The target is a bacterial DUF3795 domain-containing protein.

Target sequence: MDTKSTITPKLIAPCGMNCGLCFHHLKDKDKCPGCLSGRMVNKRCLNCAIKLCKERKGDYCFDCDKFPCDRINHIDTRYKKRYGMSMLENLEIIKNKGMDYFLKQQKQKYVTSEGTYCVHDKKRY

Starting minibinder: QTAAERAVIRFVERLLREYTIREAEAVLDGGMHDLINAYAARLGITRQEFDDVADAYIDEVRRRRQ

This is the structural model for those sequences.
């Protein structure tokens, strides 16, 4: 049993966002299942240009011939500045060291007995 | 405040009529990426300048609602 581990591969978005640290996944109700789940949970992500992109040849943006593109560079810059999370760094780790390594690193850094860190409000849930 | 800055603020005000603050931030993250890039260009500002004005206004709205 691992009740403290909420960060699964399906919570890692094509753009490199760790959705396991997203308020909309961590909140009590209507939890976002991540962009790779195939279901939309809220209107804020319905029209995300990266989620809807048809040029990606796999599940992640590093599977695109144009990587890193304007869209990924933009969200990386914005998330680093506002929330301290680099999409490009996440994708680099996943590409070079694998998803299992990345998830272990993320769990070690962000999950404690007090809960999972949320990048959006800096609280634990 | 410039005409471009007023236009950015109006854009964010329109978002906030339909979305929560966090949802509006998600639009700025990537939800209307190509449209916002085109709009910033039409206003004669960079995308970063657009985002800076939008984020400052969002932060002000959040503060007022506290």
């Amino acid at each position: 049993m691992d009740t403290k581990s909420t960060i699964t591969p399906k919570l890692i978005a094509p753009c490199g966002m760790n959705c396991g640290l997203c308020f909309h996944h961590l909140k009590d109700k209507d939890k976002c299942p991540g962009c790779l789940s195939g279901r939309m949970v809220n209107k804020r992500c319905l029209n995300c240009a990266i989620k809807l992109c048809k040029e990606r040849k796999g599940d992640y943006c590093f599977d695109c011939d144009k990587f890193p593109c304007d869209r990924i560079n933009h969200i990386d810059t914005r998330y680093k500045k506002r929330y301290g999370m680099s999409m490009l760094e996440n994708l680099e780790i996943i590409k070079n060291k694998g998803m299992d390594y990345f998830l272990k690193q993320q769990k070690q850094k962000y999950v404690t007995s007090e809960g999972t860190y949320c990048v959006h409000d800096k609280k634990r849930y | 405040q410039t005409a471009a800055e007023r236009a950015v603020i109006r854009f964010v005000e329109r978002l906030l009529r339909e979305y929560t603050i966090r949802e509006a931030e998600a639009v700025l993250d990537g939800g209307m990426h190509d449209l916002i890039n085109a709009y910033a260009a039409r206003l004669g500002i960079t995308r970063q300048e657009f985002d800076d004005v939008a984020d400052a206004y969002i932060d002000e709205v959040r503060r007022r609602r506290q």

All structures and binding changes here come from prediction, not experiment.

Round 1 is p.Gly31Asn, at a binder loop glycine that only grazes target Asn47 and Cys48. Predicted binding is essentially unchanged, so the starting design remains the reference. The asparagine rests against target Asn47 and hydrogen-bonds to the backbone of Arg44 and Cys48, but binder Glu23 leaves target Arg44, perhaps offsetting the gain.

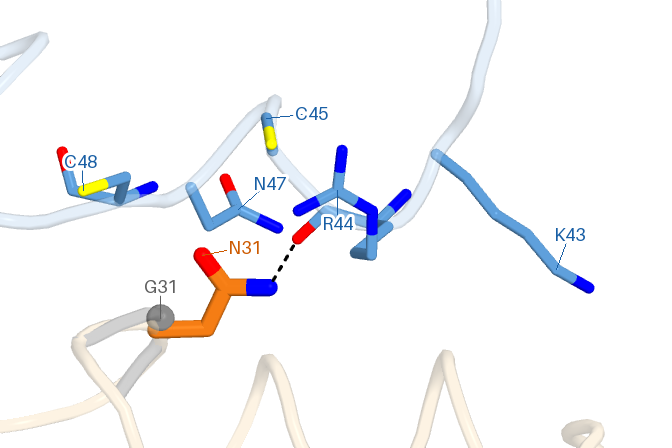
The p.Gly31Asn swap, with the old residue gray, the new one orange, and target residues including Arg44, Asn47 and Cys48 blue. Dashes in these pictures mark polar contacts in a single prediction; the discussion ignores those that don't recur across predictions.

Next, p.Asp29His replaces a helix 2 aspartate that forms a salt bridge with target Arg78, makes a backbone hydrogen bond with His74, and lies against Ile75 and Tyr79. The swap is expected to hurt. No reliable pose emerges, though losing the negative charge may contribute.

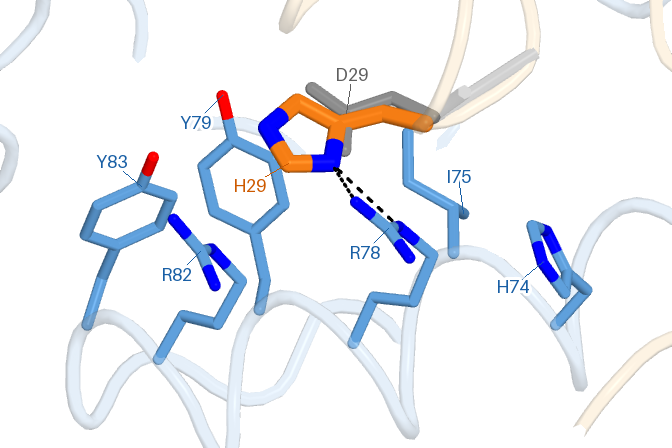
The p.Asp29His swap with target His74, Arg78 and Tyr79.

In p.Leu28Lys, the neighboring leucine, which leans on target Arg78, becomes positively charged. This design is predicted to bind far worse. Its placement is uncertain, so repulsion from that arginine is only a plausible guess.

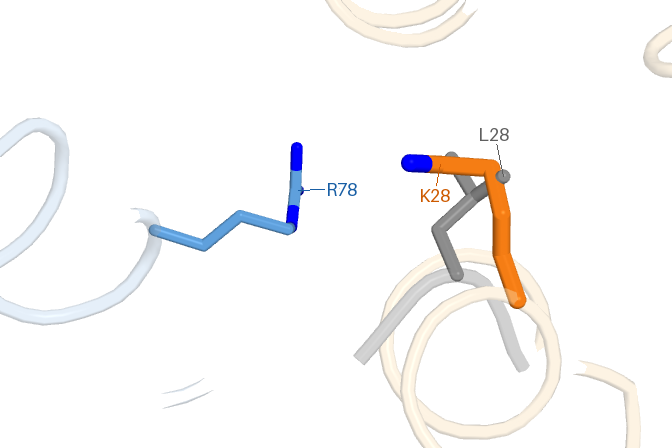
Target Arg78 and p.Leu28Lys.

Round 4 brings p.His33Leu in helix 3, where the histidine hydrogen-bonds to target Asp70 and contacts Arg71 and His74. It is expected neither to help nor to hurt. Leucine keeps the latter contacts and adds target Ile50, while hydrogen bonds to target Asp70 and Ala49 disappear. New packing may compensate for lost polar contacts.

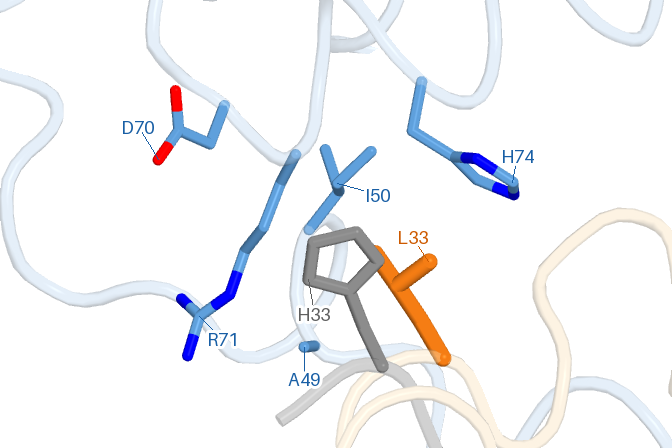
The p.His33Leu swap among target Ile50, Asp70, Arg71 and His74.

With p.Glu23Gly, helix 2 gives up a side chain lying against target Arg44. The design is predicted to bind about as well as the reference. Glycine hardly reaches the arginine, suggesting that this packing contributes little.

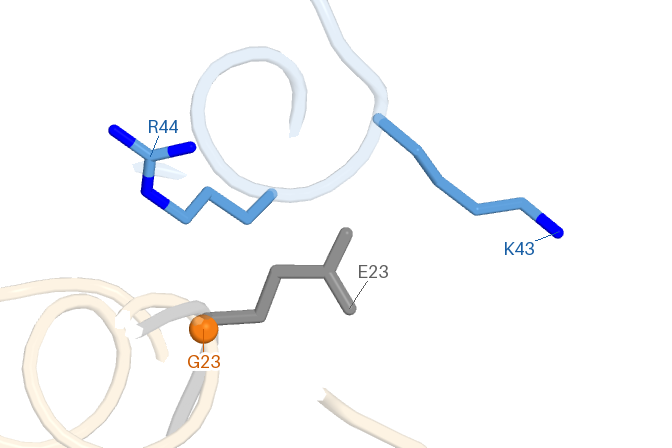
Target Lys43 and Arg44 beside p.Glu23Gly.

Round 6, p.Asp29Trp, puts a bulky ring in place of the aspartate paired with target Arg78. It is predicted to destabilize the complex. Tryptophan spreads over target Arg78, Tyr79, Arg82 and Tyr83, but the salt bridge goes, as do the links from binder Gly30 to target Ala49 and binder Asp52 to target Lys81. Extra surface apparently cannot replace them.

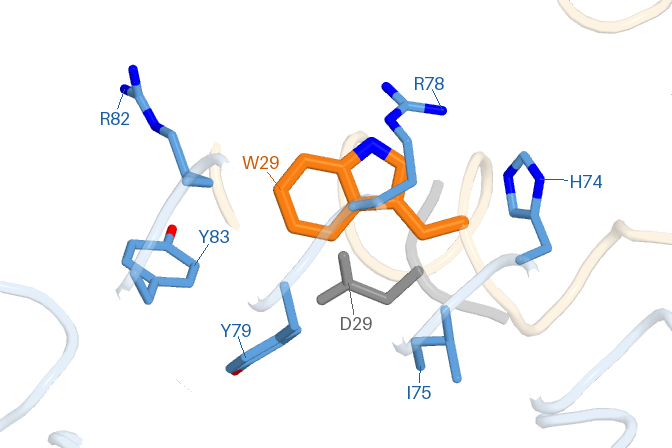
The p.Asp29Trp swap with target Arg78, Tyr79, Arg82 and Tyr83.

Then p.Asp29Gln exchanges that same partner of target Arg78 for a neutral amide. This is predicted to diminish binding sharply. There is no trustworthy structure to interpret, but polarity alone seems insufficient here.

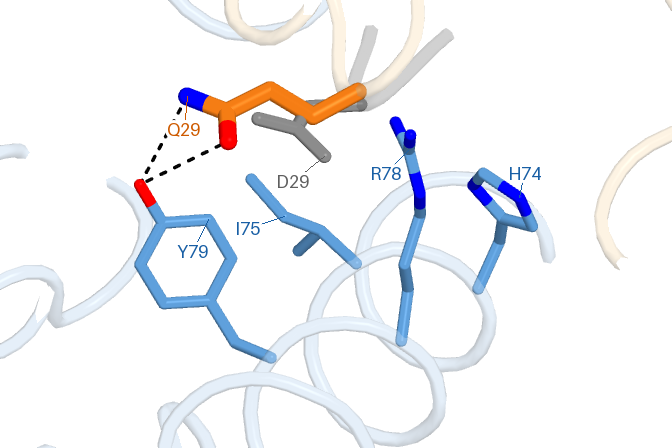
Target His74, Ile75, Arg78 and Tyr79 around p.Asp29Gln.

Round 8, p.Arg22Asp, reverses the charge of a helix 2 residue resting on target Phe23. It is predicted to boost binding greatly, and this design becomes the reference. The aspartate itself only brushes target His24 and Arg44. However, new salt bridges join binder Glu23 to target Lys43 and binder Asp29 to target Arg44. Putting an acid where an arginine faced this basic patch probably improves the overall charge match.

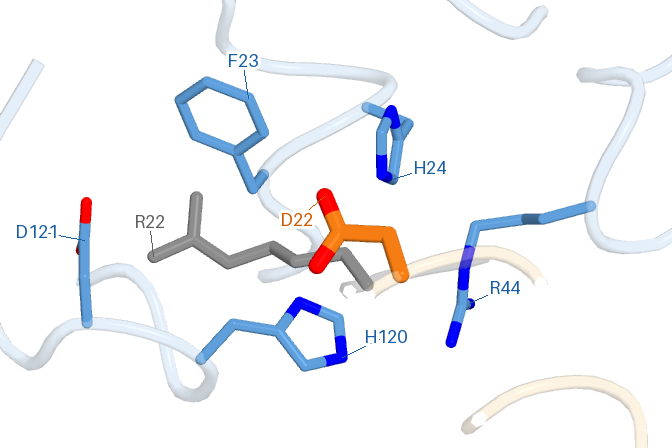
The p.Arg22Asp swap near target Phe23, His24 and Arg44.

On that background, p.Glu25Gln neutralizes a helix 2 glutamate that pairs with target Arg82. The variant is predicted to bind worse. Glutamine makes only glancing contact with target Arg78, Arg82 and Tyr83, and the newly gained bridges to target Lys43 and Arg44 vanish. Since the side chain's size hardly changes, charge is the likely cause.

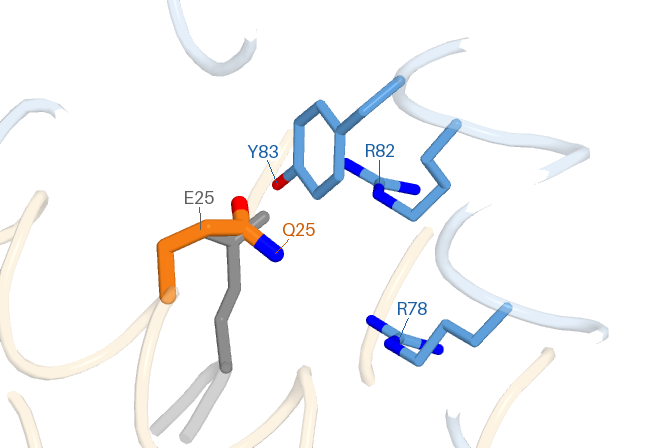
Target Arg78, Arg82 and Tyr83 with p.Glu25Gln.

Round 10 is p.Arg62Lys, at a helix 4 position with no persistent target contact. The swap is expected to help and joins p.Arg22Asp in the reference. Lysine sits near the similarly charged target Arg82, which does not explain the gain. The effect may be indirect, as binder Asp22 now settles against target Arg44 and makes a backbone hydrogen bond with it.

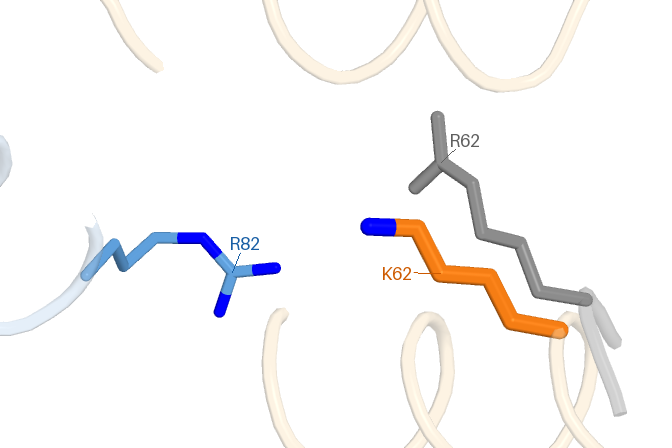
The p.Arg62Lys swap beside target Arg82.

Next, p.Asp29Ala trims the aspartate that now bridges target Arg44 and Arg78. It is predicted to destabilize the complex severely. Alanine retains the backbone hydrogen bond with target His74 and the contact with Ile75, which points to the missing salt bridges as the cost.

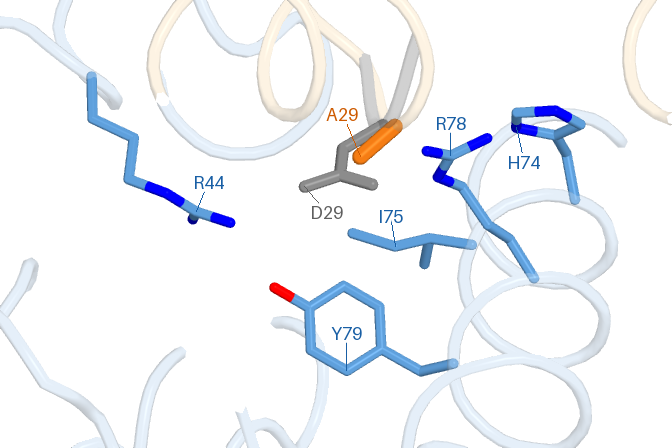
Target Arg44, His74, Ile75 and Arg78 around p.Asp29Ala.

In round 12, p.Asp29Glu lengthens the acid between target Arg44 and Arg78 by one carbon. This is predicted to diminish binding. Glutamate keeps the bridge to target Arg44 and hydrogen-bonds to Tyr79, but merely lies against Arg78. The charge apparently needs the right reach as well as the right sign.

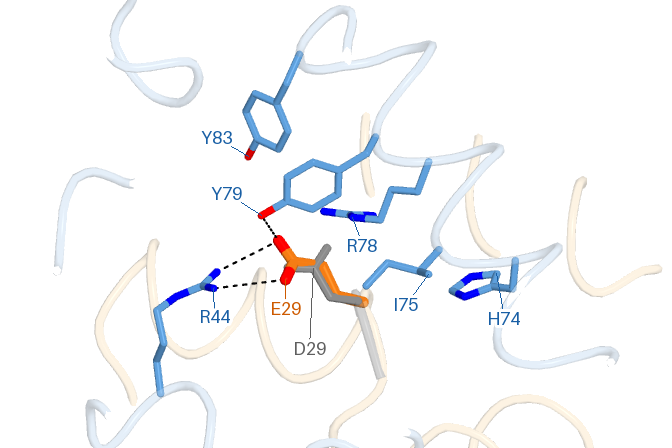
The p.Asp29Glu swap with target Arg44, Arg78 and Tyr79.

With p.Asp29Leu, a similarly branched but nonpolar side chain replaces the partner of those two target arginines. The design is predicted to bind much worse. Leucine contacts target Arg78, Tyr79, Arg82 and Tyr83, while binder Asp22 loses its hold on target His24 and Arg44. Again, packing seems a poor substitute for the polar network.

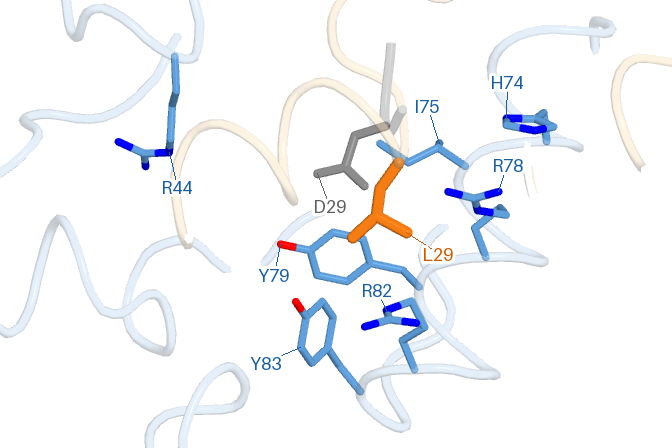
Target Arg78, Tyr79, Arg82 and Tyr83 around p.Asp29Leu.

Round 14, p.Ala26Gly, removes a helix 2 methyl group that touches target Arg44. It is predicted to stabilize the complex and is carried into the reference. Glycine scarcely meets that arginine, but binder Glu25 now rests against it and gains a salt bridge to target Arg78. Meanwhile, binder Glu23 trades its bridge to target Lys43 for packing. Glycine usually costs helix stability, so the benefit may come from giving neighboring side chains room.

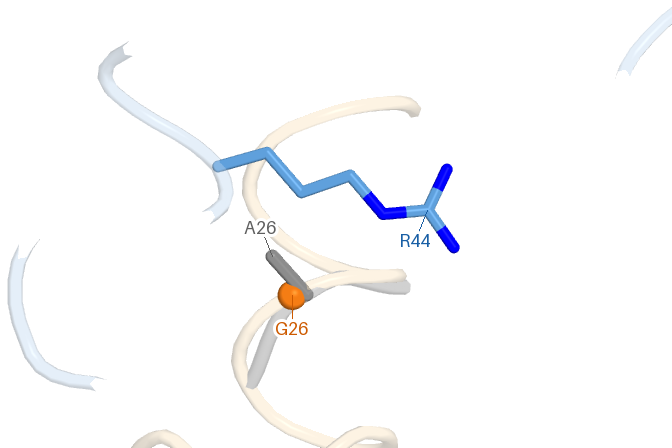
The p.Ala26Gly swap next to target Arg44.

In helix 4, p.Arg47Thr shortens an arginine that lies against target His74 and hydrogen-bonds to it. The swap is expected to hurt badly. Threonine falls almost out of reach of the histidine. Binder His33 switches its hydrogen bond from target Asp70 to His74, and binder Asn37 also loses target Asp70. The long arginine may therefore help organize this whole cluster.

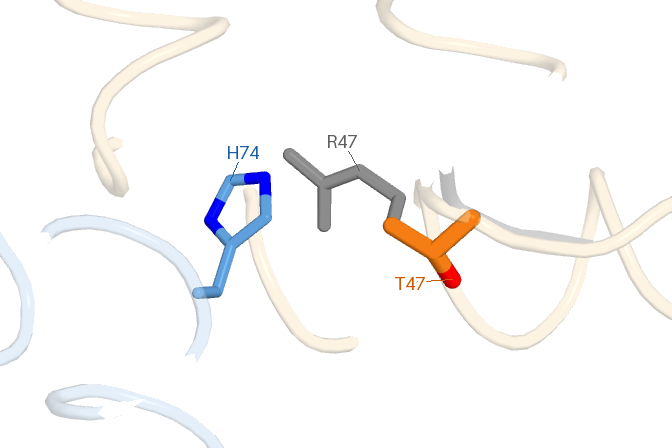
Target His74 and p.Arg47Thr.

Round 16, p.Glu25Asp, shortens the acid that touches target Arg44 and pairs with Arg78 and Arg82. Predicted binding holds about level, and the reference stands. Aspartate preserves these contacts and adds a backbone hydrogen bond with target Arg78. Together with the glutamine result, this suggests that charge matters more than length here.

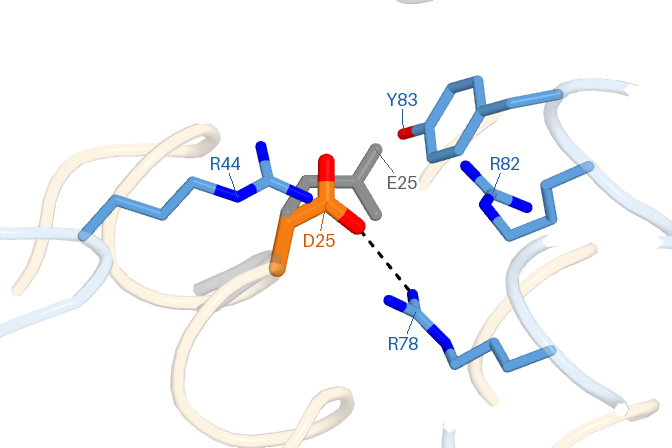
The p.Glu25Asp swap among target Arg44, Arg78 and Arg82.

Round 17, p.Asp29Arg, reverses the charge held between target Arg44 and Arg78. The variant is predicted to bind worse. The new arginine touches target Ile75 and hydrogen-bonds to Tyr79, but forfeits the salt bridges and sits near target Arg44, which probably repels it. Its remaining contacts may soften the loss, since alanine and leucine fare worse still.

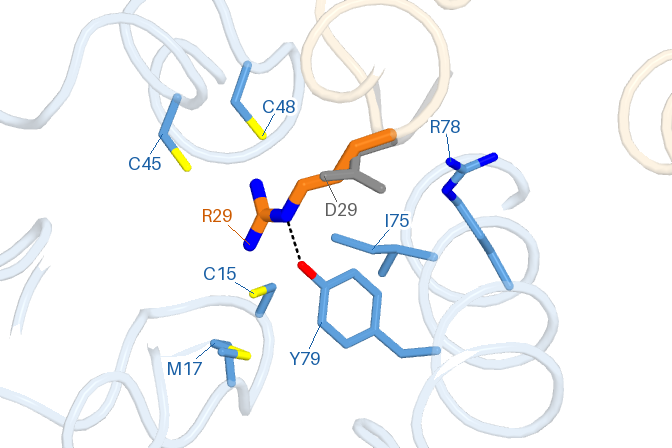
Target Ile75, Arg78 and Tyr79 with p.Asp29Arg.

The best design overall is p.Arg22Asp/p.Ala26Gly/p.Arg62Lys. It is predicted to bind far better than the start, and its interface is modelled with confidence.

Final sequence: QTAAERAVIRFVERLLREYTIDEAEGVLDGGMHDLINAYAARLGITRQEFDDVADAYIDEVKRRRQ

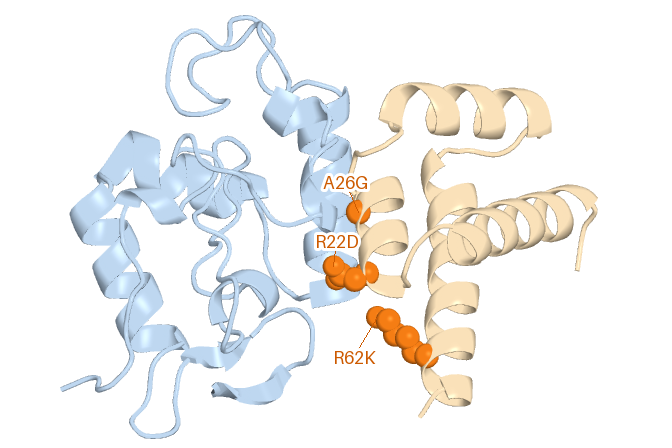
The final complex, with the target pale blue, the binder pale orange, and p.Arg22Asp/p.Ala26Gly/p.Arg62Lys as orange spheres.

For this target, the predictions favor an acidic binder helix 2 facing target Arg44, Arg78 and Arg82. Binder position 29 calls for aspartate, which beats every replacement tried, even glutamate. Position 25 accepts either acid, and position 22 does much better as aspartate than as arginine, ultimately pairing with target Arg44. Glycine at binder position 26 and lysine at 62 are also favored, though the reasons are less certain.

The predictions also favor keeping binder Leu28 against target Arg78 and binder Arg47 against target His74, whereas binder positions 23, 31 and 33 each tolerate the one swap tried. Binder Asp34, Asp52, Asp55 and Asp59 form further modelled salt bridges, but their importance is untested. Avoid neutralizing position 25, placing lysine at 28, shortening 47 to threonine, or trading the aspartate at 29 for nonpolar bulk.